The target is an ASCH domain-containing protein from Deinococcus: MNSAGAPGAPVTVRRTLNRVHSGDGQLTVDLLSSGEVRFSVTGPDAPPLEGTFGTLEGLMEAVAAHPDVPPALAGALVWELDLLALRGDGPST

The starting design is an 88-residue minibinder: PPRKLTEKEREEFYERAKKILKEYAKSEKLYERLVKNLDEFFEKYIKGFKGPDVDIVIQENDGYLGIALRAGDNYVAYSYLGNLEEEQ

This is the structural model for those sequences.
């Protein structure tokens, strides 16, 4: 009847933490039910790409260094803290 | 004189941005608010832009939506568009 399997068996997306859109491409960062974080990249000129990490810091380092992640998507992810800091007060250090 | 963005390029950026915003907005009222802020970004930064190749970048972080203009490796303009989790 319901689609749910055994409790805790499948890893599911608990929450999407970040999404970036540049050109026709997209990068998504998800928090998984396991407590891990996963990025996913999709776009017309790149094959689907993903990776799972134990921490957000590890994910961001991997994305920033990844040769197949478009620079615009990787750069925008790194800017997430700056964007949030600027949303109400404008540019600052 | 240096070339501005063409009308076709601005229309393409705008329509692509609206498609993305429609995917995020849970209600017509939120969508209209996001588009109003998008219009302000375009009027302020896109309409008169001259320079190298640029593209728009839209980011959602924890319900906060923002838009930026990327020229090469630099983010040269950005604005807050809205909070997706604010009640209407």
């Amino acid at each position: 009847m319901n689609s749910a399997g055994a409790p805790g068996a499948p890893v599911t997306v608990r929450r999407t933490l970040n999404r970036v859109h540049s050109g026709d491409g997209q990068l998504t960062v998800d928090l998984l039910s396991s407590g891990e974080v996963r990025f996913s990249v999709t776009g017309p000129d790149a094959p689907p790409l993903e990776g799972t990490f134990g921490t957000l810091e590890g994910l961001m380092e991997a994305v920033a260094a990844h040769p197949d992640v478009p620079p615009a998507l990787a750069g925008a992810l790194v800017w997430e803290l700056d964007l949030l800091a600027l949303r109400g007060d404008g540019p600052s250090t | 004189p240096p070339r501005k963005l063409t009308e076709k390029e601005r229309e393409e950026f705008y329509e692509r941005a609206k498609k993305i915003l429609k995917e995020y907005a849970k209600s017509e009222k939120l969508y209209e608010r996001l588009v109003k802020n998008l219009d302000e970004f375009f009027e302020k930064y896109i309409k008169g832009f001259k320079g190298p190749d640029v593209d728009i970048v839209i980011q959602e972080n924890d319900g906060y939506l923002g838009i930026a203009l990327r020229a090469g490796d630099n983010y040269v303009a950005y604005s807050y568009l809205g909070n997706l989790e604010e009640e209407q």

The site combines a target strand, T16 to S22, the loop after it, and a helical face that includes A72, A76, W79, E80 and L84. The binder's first strand pairs with that target strand, its first helix lies over target H21, and its other strands meet the helical face.

All structures and outcomes here are computed, and none has been tested experimentally. Each candidate mutates the working design, the best binder so far. Residues below belong to the binder unless marked as the target's.

## Candidate 1: Y24E

Should Y24E go into the affinity-maturation round?

Prediction: No; it seems to undermine binding. Y24, in the first helix, rests against target R19 and H21 and hydrogen-bonds to the histidine. With glutamate, no reliable complex emerges, suggesting that the ring's packing matters.

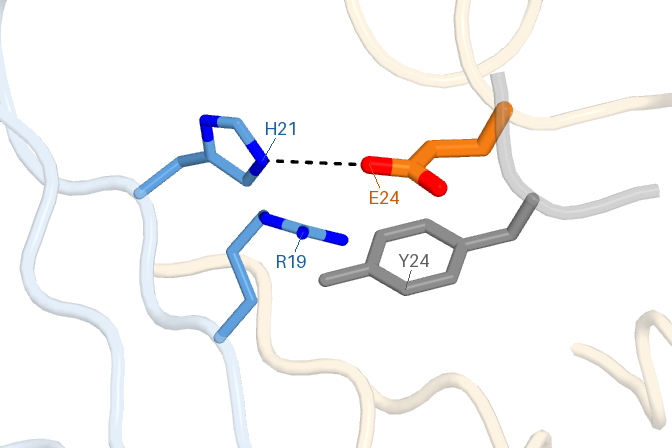
Y24E beside target R19 and H21, with the old side chain gray, the new one orange and target residues blue. Throughout, dashed lines are the polar contacts of just the one model drawn; a bond that most other predictions lack is treated as absent in the text.

## Candidate 2: I20Q/I56L/R70F

Would I20Q/I56L/R70F be a gain or a loss for binding?

Prediction: A large loss. I20 touches target H21, I56 grazes target H21 to G23, and R70 meets target A72. The variant cannot be placed confidently, and no single mutation can be blamed.

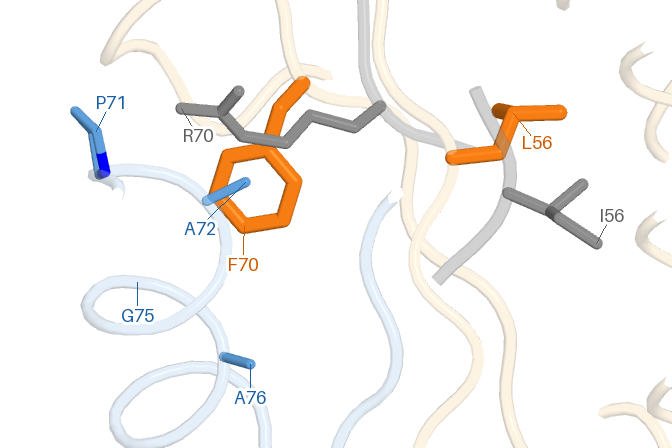
R70F and I56L with target P71, A72, G75 and A76.

## Candidate 3: Y64I/Y75F

True or false: Y64I/Y75F and the working design bind about equally?

Prediction: False; the variant binds worse. Y64 lies against target L84 and R87, while Y75 hydrogen-bonds to the backbone of target A72 and A76. Losing either the first ring or the second hydroxyl could explain why docking becomes uncertain.

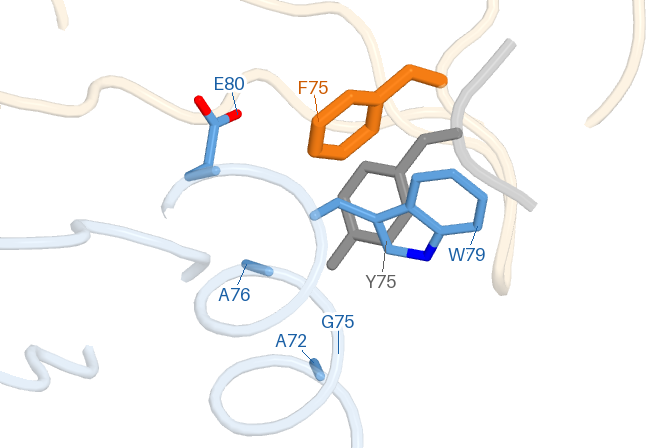
Y75F with target A72, A76 and W79.

## Candidate 4: E60K

Does E60K do anything to binding at all?

Prediction: Yes, it weakens it sharply. E60 pairs with target R19 through the backbone, as lysine could in principle, yet no convincing complex forms. A positive charge may be unwelcome beside that arginine.

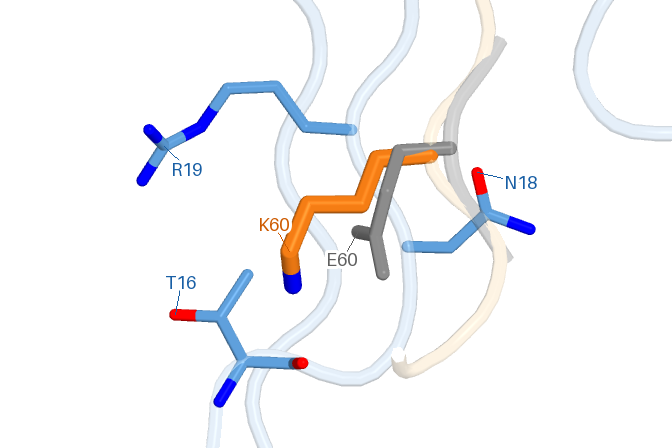
E60K with target T16, N18 and R19.

## Candidate 5: Y24R

What is the impact of Y24R on binding strength?

Prediction: It drops steeply. The binder has no dependable placement without the tyrosine against target R19 and H21. Both charges fare poorly here, pointing to a need for tyrosine's shape and hydrogen bonding.

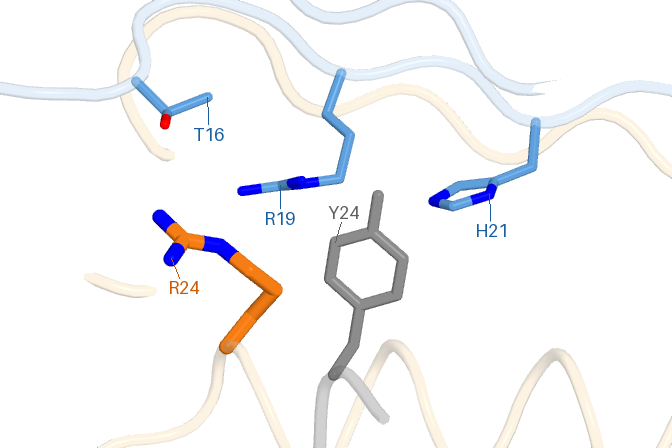
Y24R with target T16, R19 and H21.

## Candidate 6: Q59M/E60K

Should Q59M/E60K be carried forward?

Prediction: No; it seems to undermine binding badly. Methionine cannot keep Q59's hydrogen bonds to target N18 and A76, and the binding geometry becomes uncertain. However, E60K is damaging alone and could account for the result.

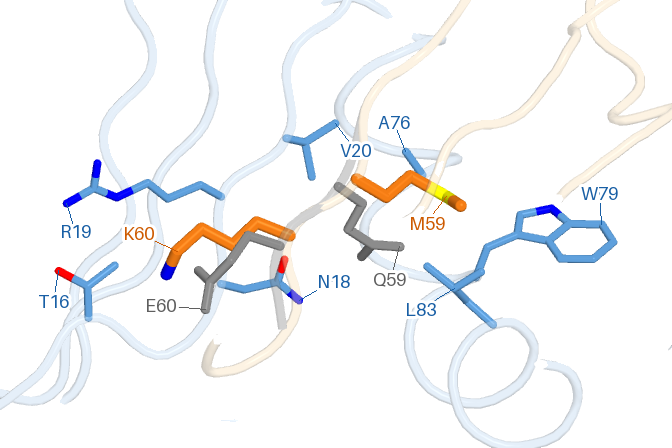
Q59M/E60K laid onto the earlier design's pose, near target N18, R19 and V20.

## Candidate 7: Q59M

Would Q59M alone be a gain or a loss?

Prediction: A gain. This first-strand position gives up its hydrogen bonds and its contact with target L83, keeps target V20, and adds target W79 and E80. A flexible, nonpolar side chain probably suits this spot between strand and helix. Nearby, N61 gains a hydrogen bond to the backbone of target L17. Q59M joins the working design.

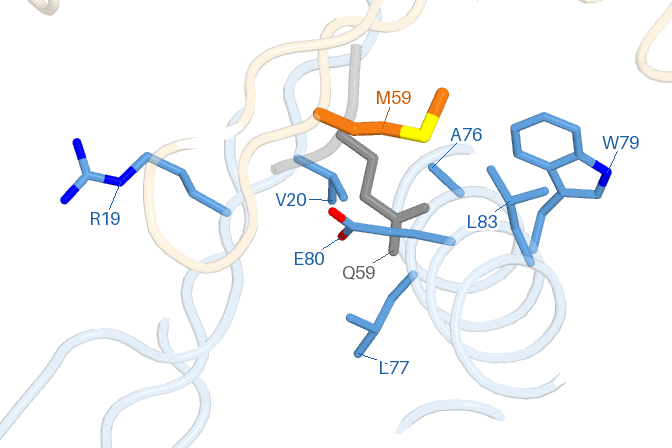
Q59M with target V20, W79 and E80.

## Candidate 8: M59V/E60Q/N61V

True or false: M59V/E60Q/N61V leaves binding about the same?

Prediction: False; the variant binds far worse. Strand pairing survives, but V59 does not reach target W79, and V61 loses the hydrogen bond to target L17. New contacts, including a D62 backbone bond to that leucine, apparently fail to compensate.

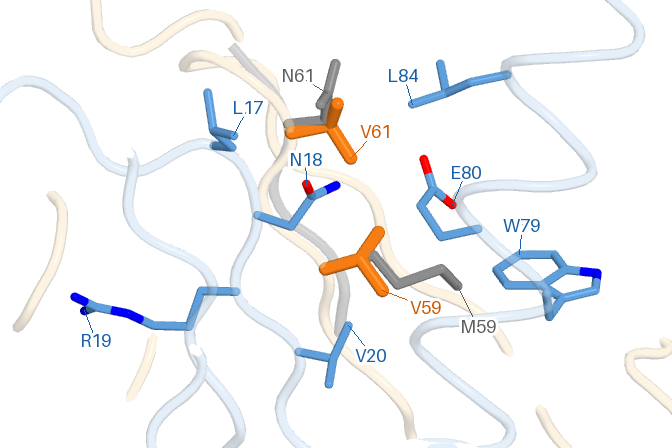
N61V and M59V with target L17, V20, W79 and E80.

## Candidate 9: A68I

Does A68I affect binding at all?

Prediction: Yes, it weakens it. A68, in the second strand, sits against target W79. Isoleucine makes no lasting target contact, and M59 loses that tryptophan too, so the added bulk probably disturbs a close fit.

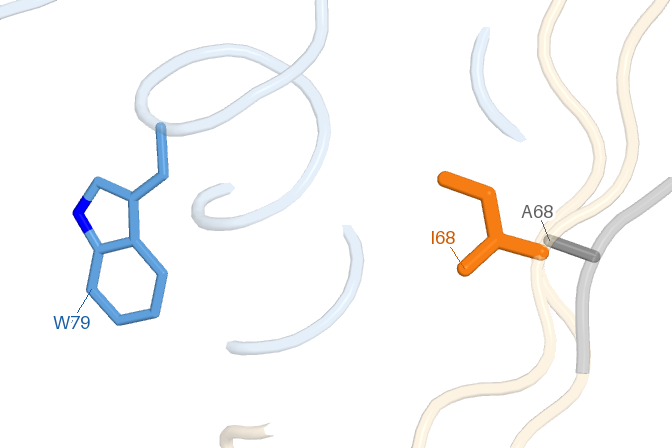
A68I with target W79.

## Candidate 10: E23Q/E60Y/N61R

How does E23Q/E60Y/N61R change binding strength?

Prediction: It increases. Y60 keeps the backbone pairing and adds packing across target T16, N18 and R19. R61 leans on target E80, while Q23 only brushes target H21. The ring's broad coverage is a plausible cause, though it is not isolated. All three enter the working design.

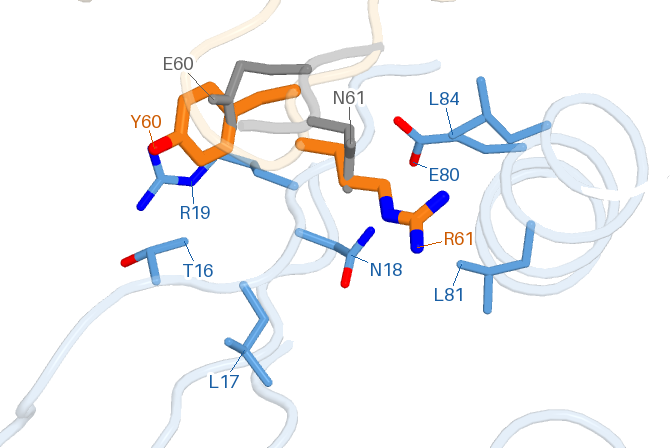
E60Y and N61R with target T16, N18, R19 and E80.

## Candidate 11: D55L/R61L

Does D55L/R61L belong in affinity maturation?

Prediction: No; it seems to weaken binding greatly. L61 touches more of the target helix, but L55 forfeits hydrogen bonds to target S22 and G23. That polar attachment may be worth more than the added packing.

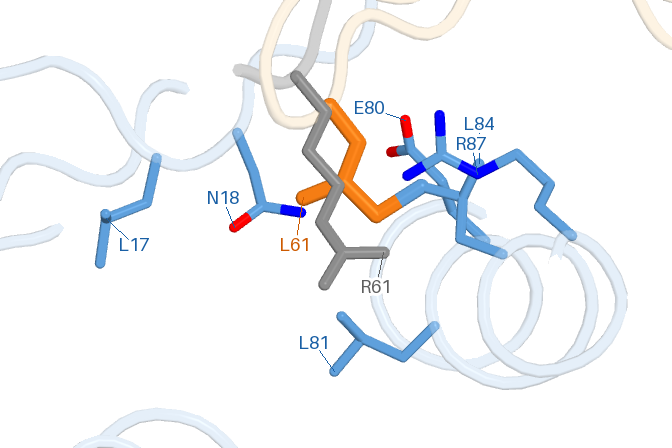
R61L with target N18, E80, L81 and L84.

## Candidate 12: Y24F/M59V

Is Y24F/M59V a gain or a loss?

Prediction: A large loss. Phenylalanine lacks the hydroxyl that bonds to target R19 and H21, and valine shortens the side chain reaching target W79. Either could explain the lack of a trustworthy complex.

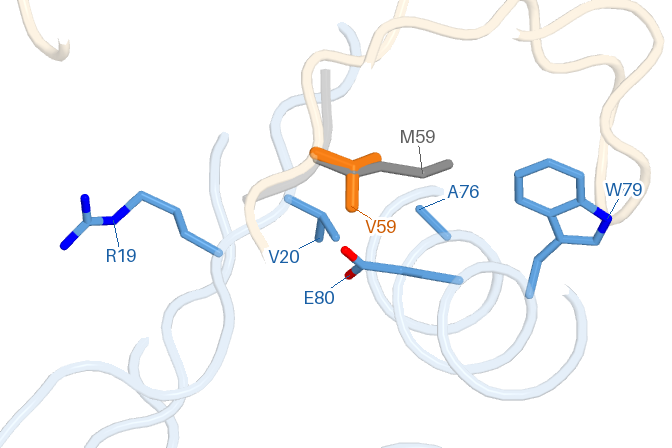
M59V laid onto the earlier design's pose, near target V20, W79 and E80.

## Candidate 13: R16Q/I58T

True or false: R16Q/I58T binds about as well as the working design?

Prediction: False; it binds much worse. Position 16 switches its hydrogen bond from target G23 to D24, and T58 still pairs with target H21. But the binder shifts, separating M59 from target W79 and Y60 from target T16, so the cost may arise away from the mutations.

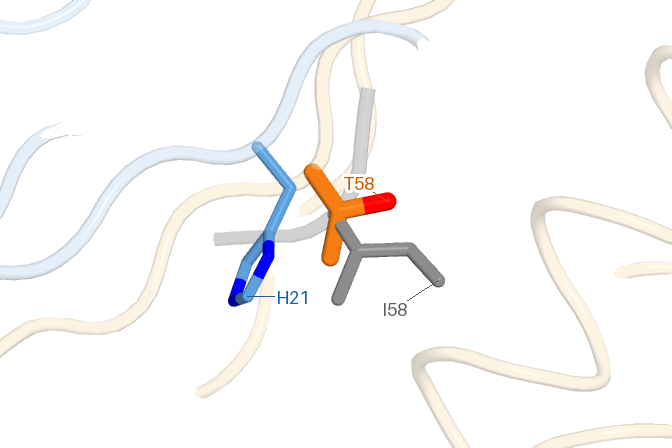
I58T with target H21.

## Candidate 14: G48N/I56L/Y60E

Does G48N/I56L/Y60E make any difference to binding?

Prediction: Yes, it weakens it greatly. Positions 48 and 56 have little or no target contact before or after. Restoring E60 strips the packing across target T16, N18 and R19, consistent with a useful tyrosine, although D55 also loses its hydrogen bonds to the target.

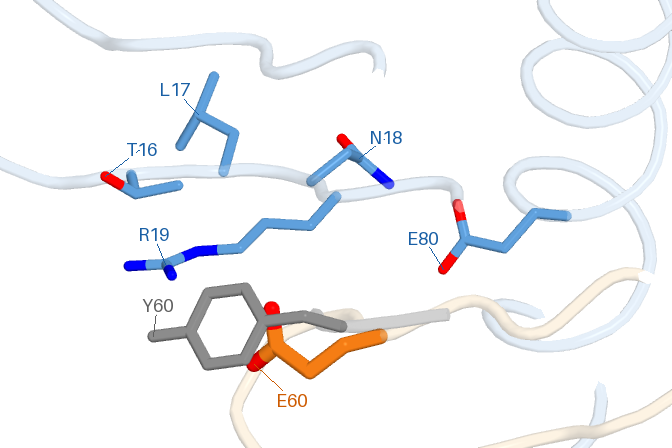
Y60E with target T16, N18 and R19.

## Candidate 15: Y24T/I58Y

What does Y24T/I58Y do to binding strength?

Prediction: It falls sharply. Both original residues press against target H21. Shrinking one and enlarging the other may spoil that fit, and the binder finds no clear placement.

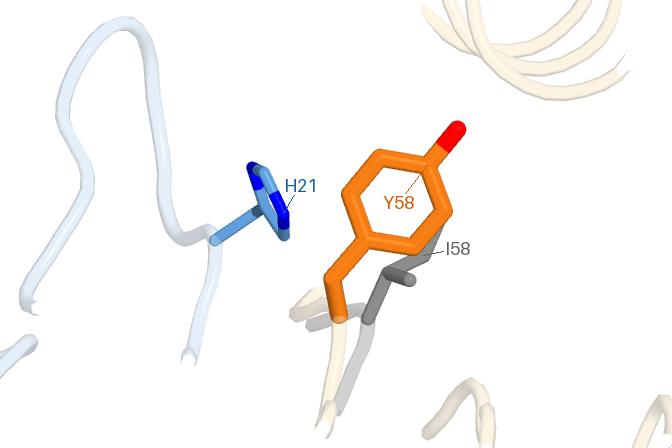
I58Y laid onto the earlier design's pose, beside target H21.

## Candidate 16: D53N/R70V

Should D53N/R70V be carried forward?

Prediction: Yes; it seems to boost binding. Loop position 53 has no lasting target contact either way, and V70 gives up arginine's contacts with target S22 and A72. The contacts don't explain the gain, though valine generally suits strands. Both mutations join the working design.

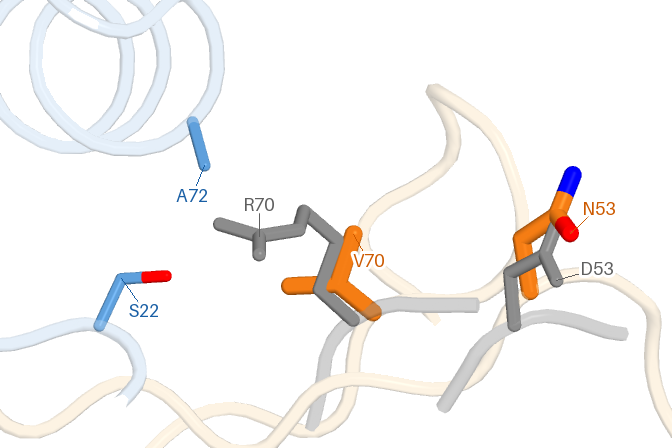
R70V and D53N with target S22 and A72.

## Candidate 17: I20S/Y64D

Would I20S/Y64D be a gain or a loss?

Prediction: A large loss. I20 covers target H21, whereas Y64 no longer touches the target consistently. The variant has no credible docking, perhaps because serine uncovers the histidine or aspartate unsettles the second strand.

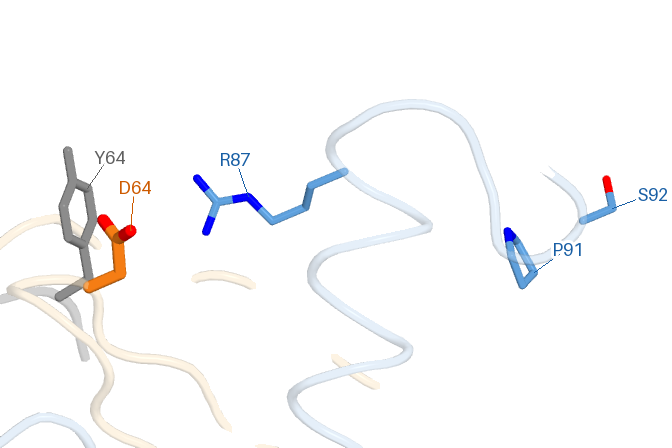
Y64D with target R87, P91 and S92.

## The final design

Candidate 16 is the best overall. It carries E23Q/D53N/Q59M/E60Y/N61R/R70V, has a confidently modelled interface, and is predicted to bind far better than the start.

Its sequence is: PPRKLTEKEREEFYERAKKILKQYAKSEKLYERLVKNLDEFFEKYIKGFKGPNVDIVIMYRDGYLGIALVAGDNYVAYSYLGNLEEEQ

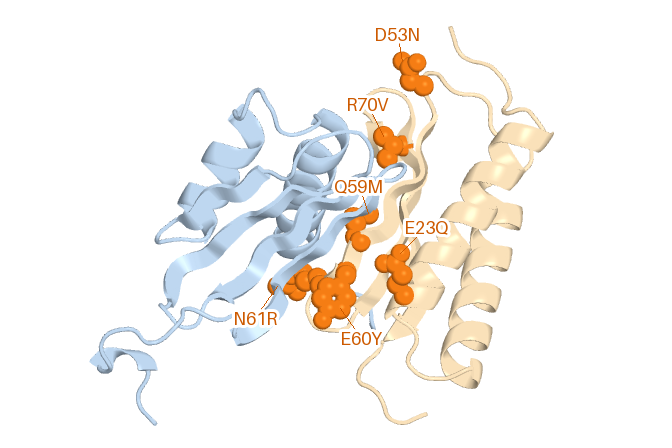
The final complex, with the target pale blue, the binder pale orange and side chains that differ from the start as orange spheres.

## What this target wants

The predictions favor a binder strand whose positions 58 and 60 pair with the backbone of target H21 and R19. Nonpolar I20 and I58 surround the histidine, together with the ring and hydroxyl of Y24. Position 59 favors a long, nonpolar methionine spanning target V20 and W79, while Y75 and Y78 add aromatic packing on that tryptophan. Tyrosine at 60 and a hydrogen-bonding aspartate at 55 also look useful, though that evidence comes from combined mutations.

The predictions disfavor charged replacements at 24, lysine at 60 and added bulk at 68. More tentatively, they argue against shortening 59 or making 20 and 58 polar.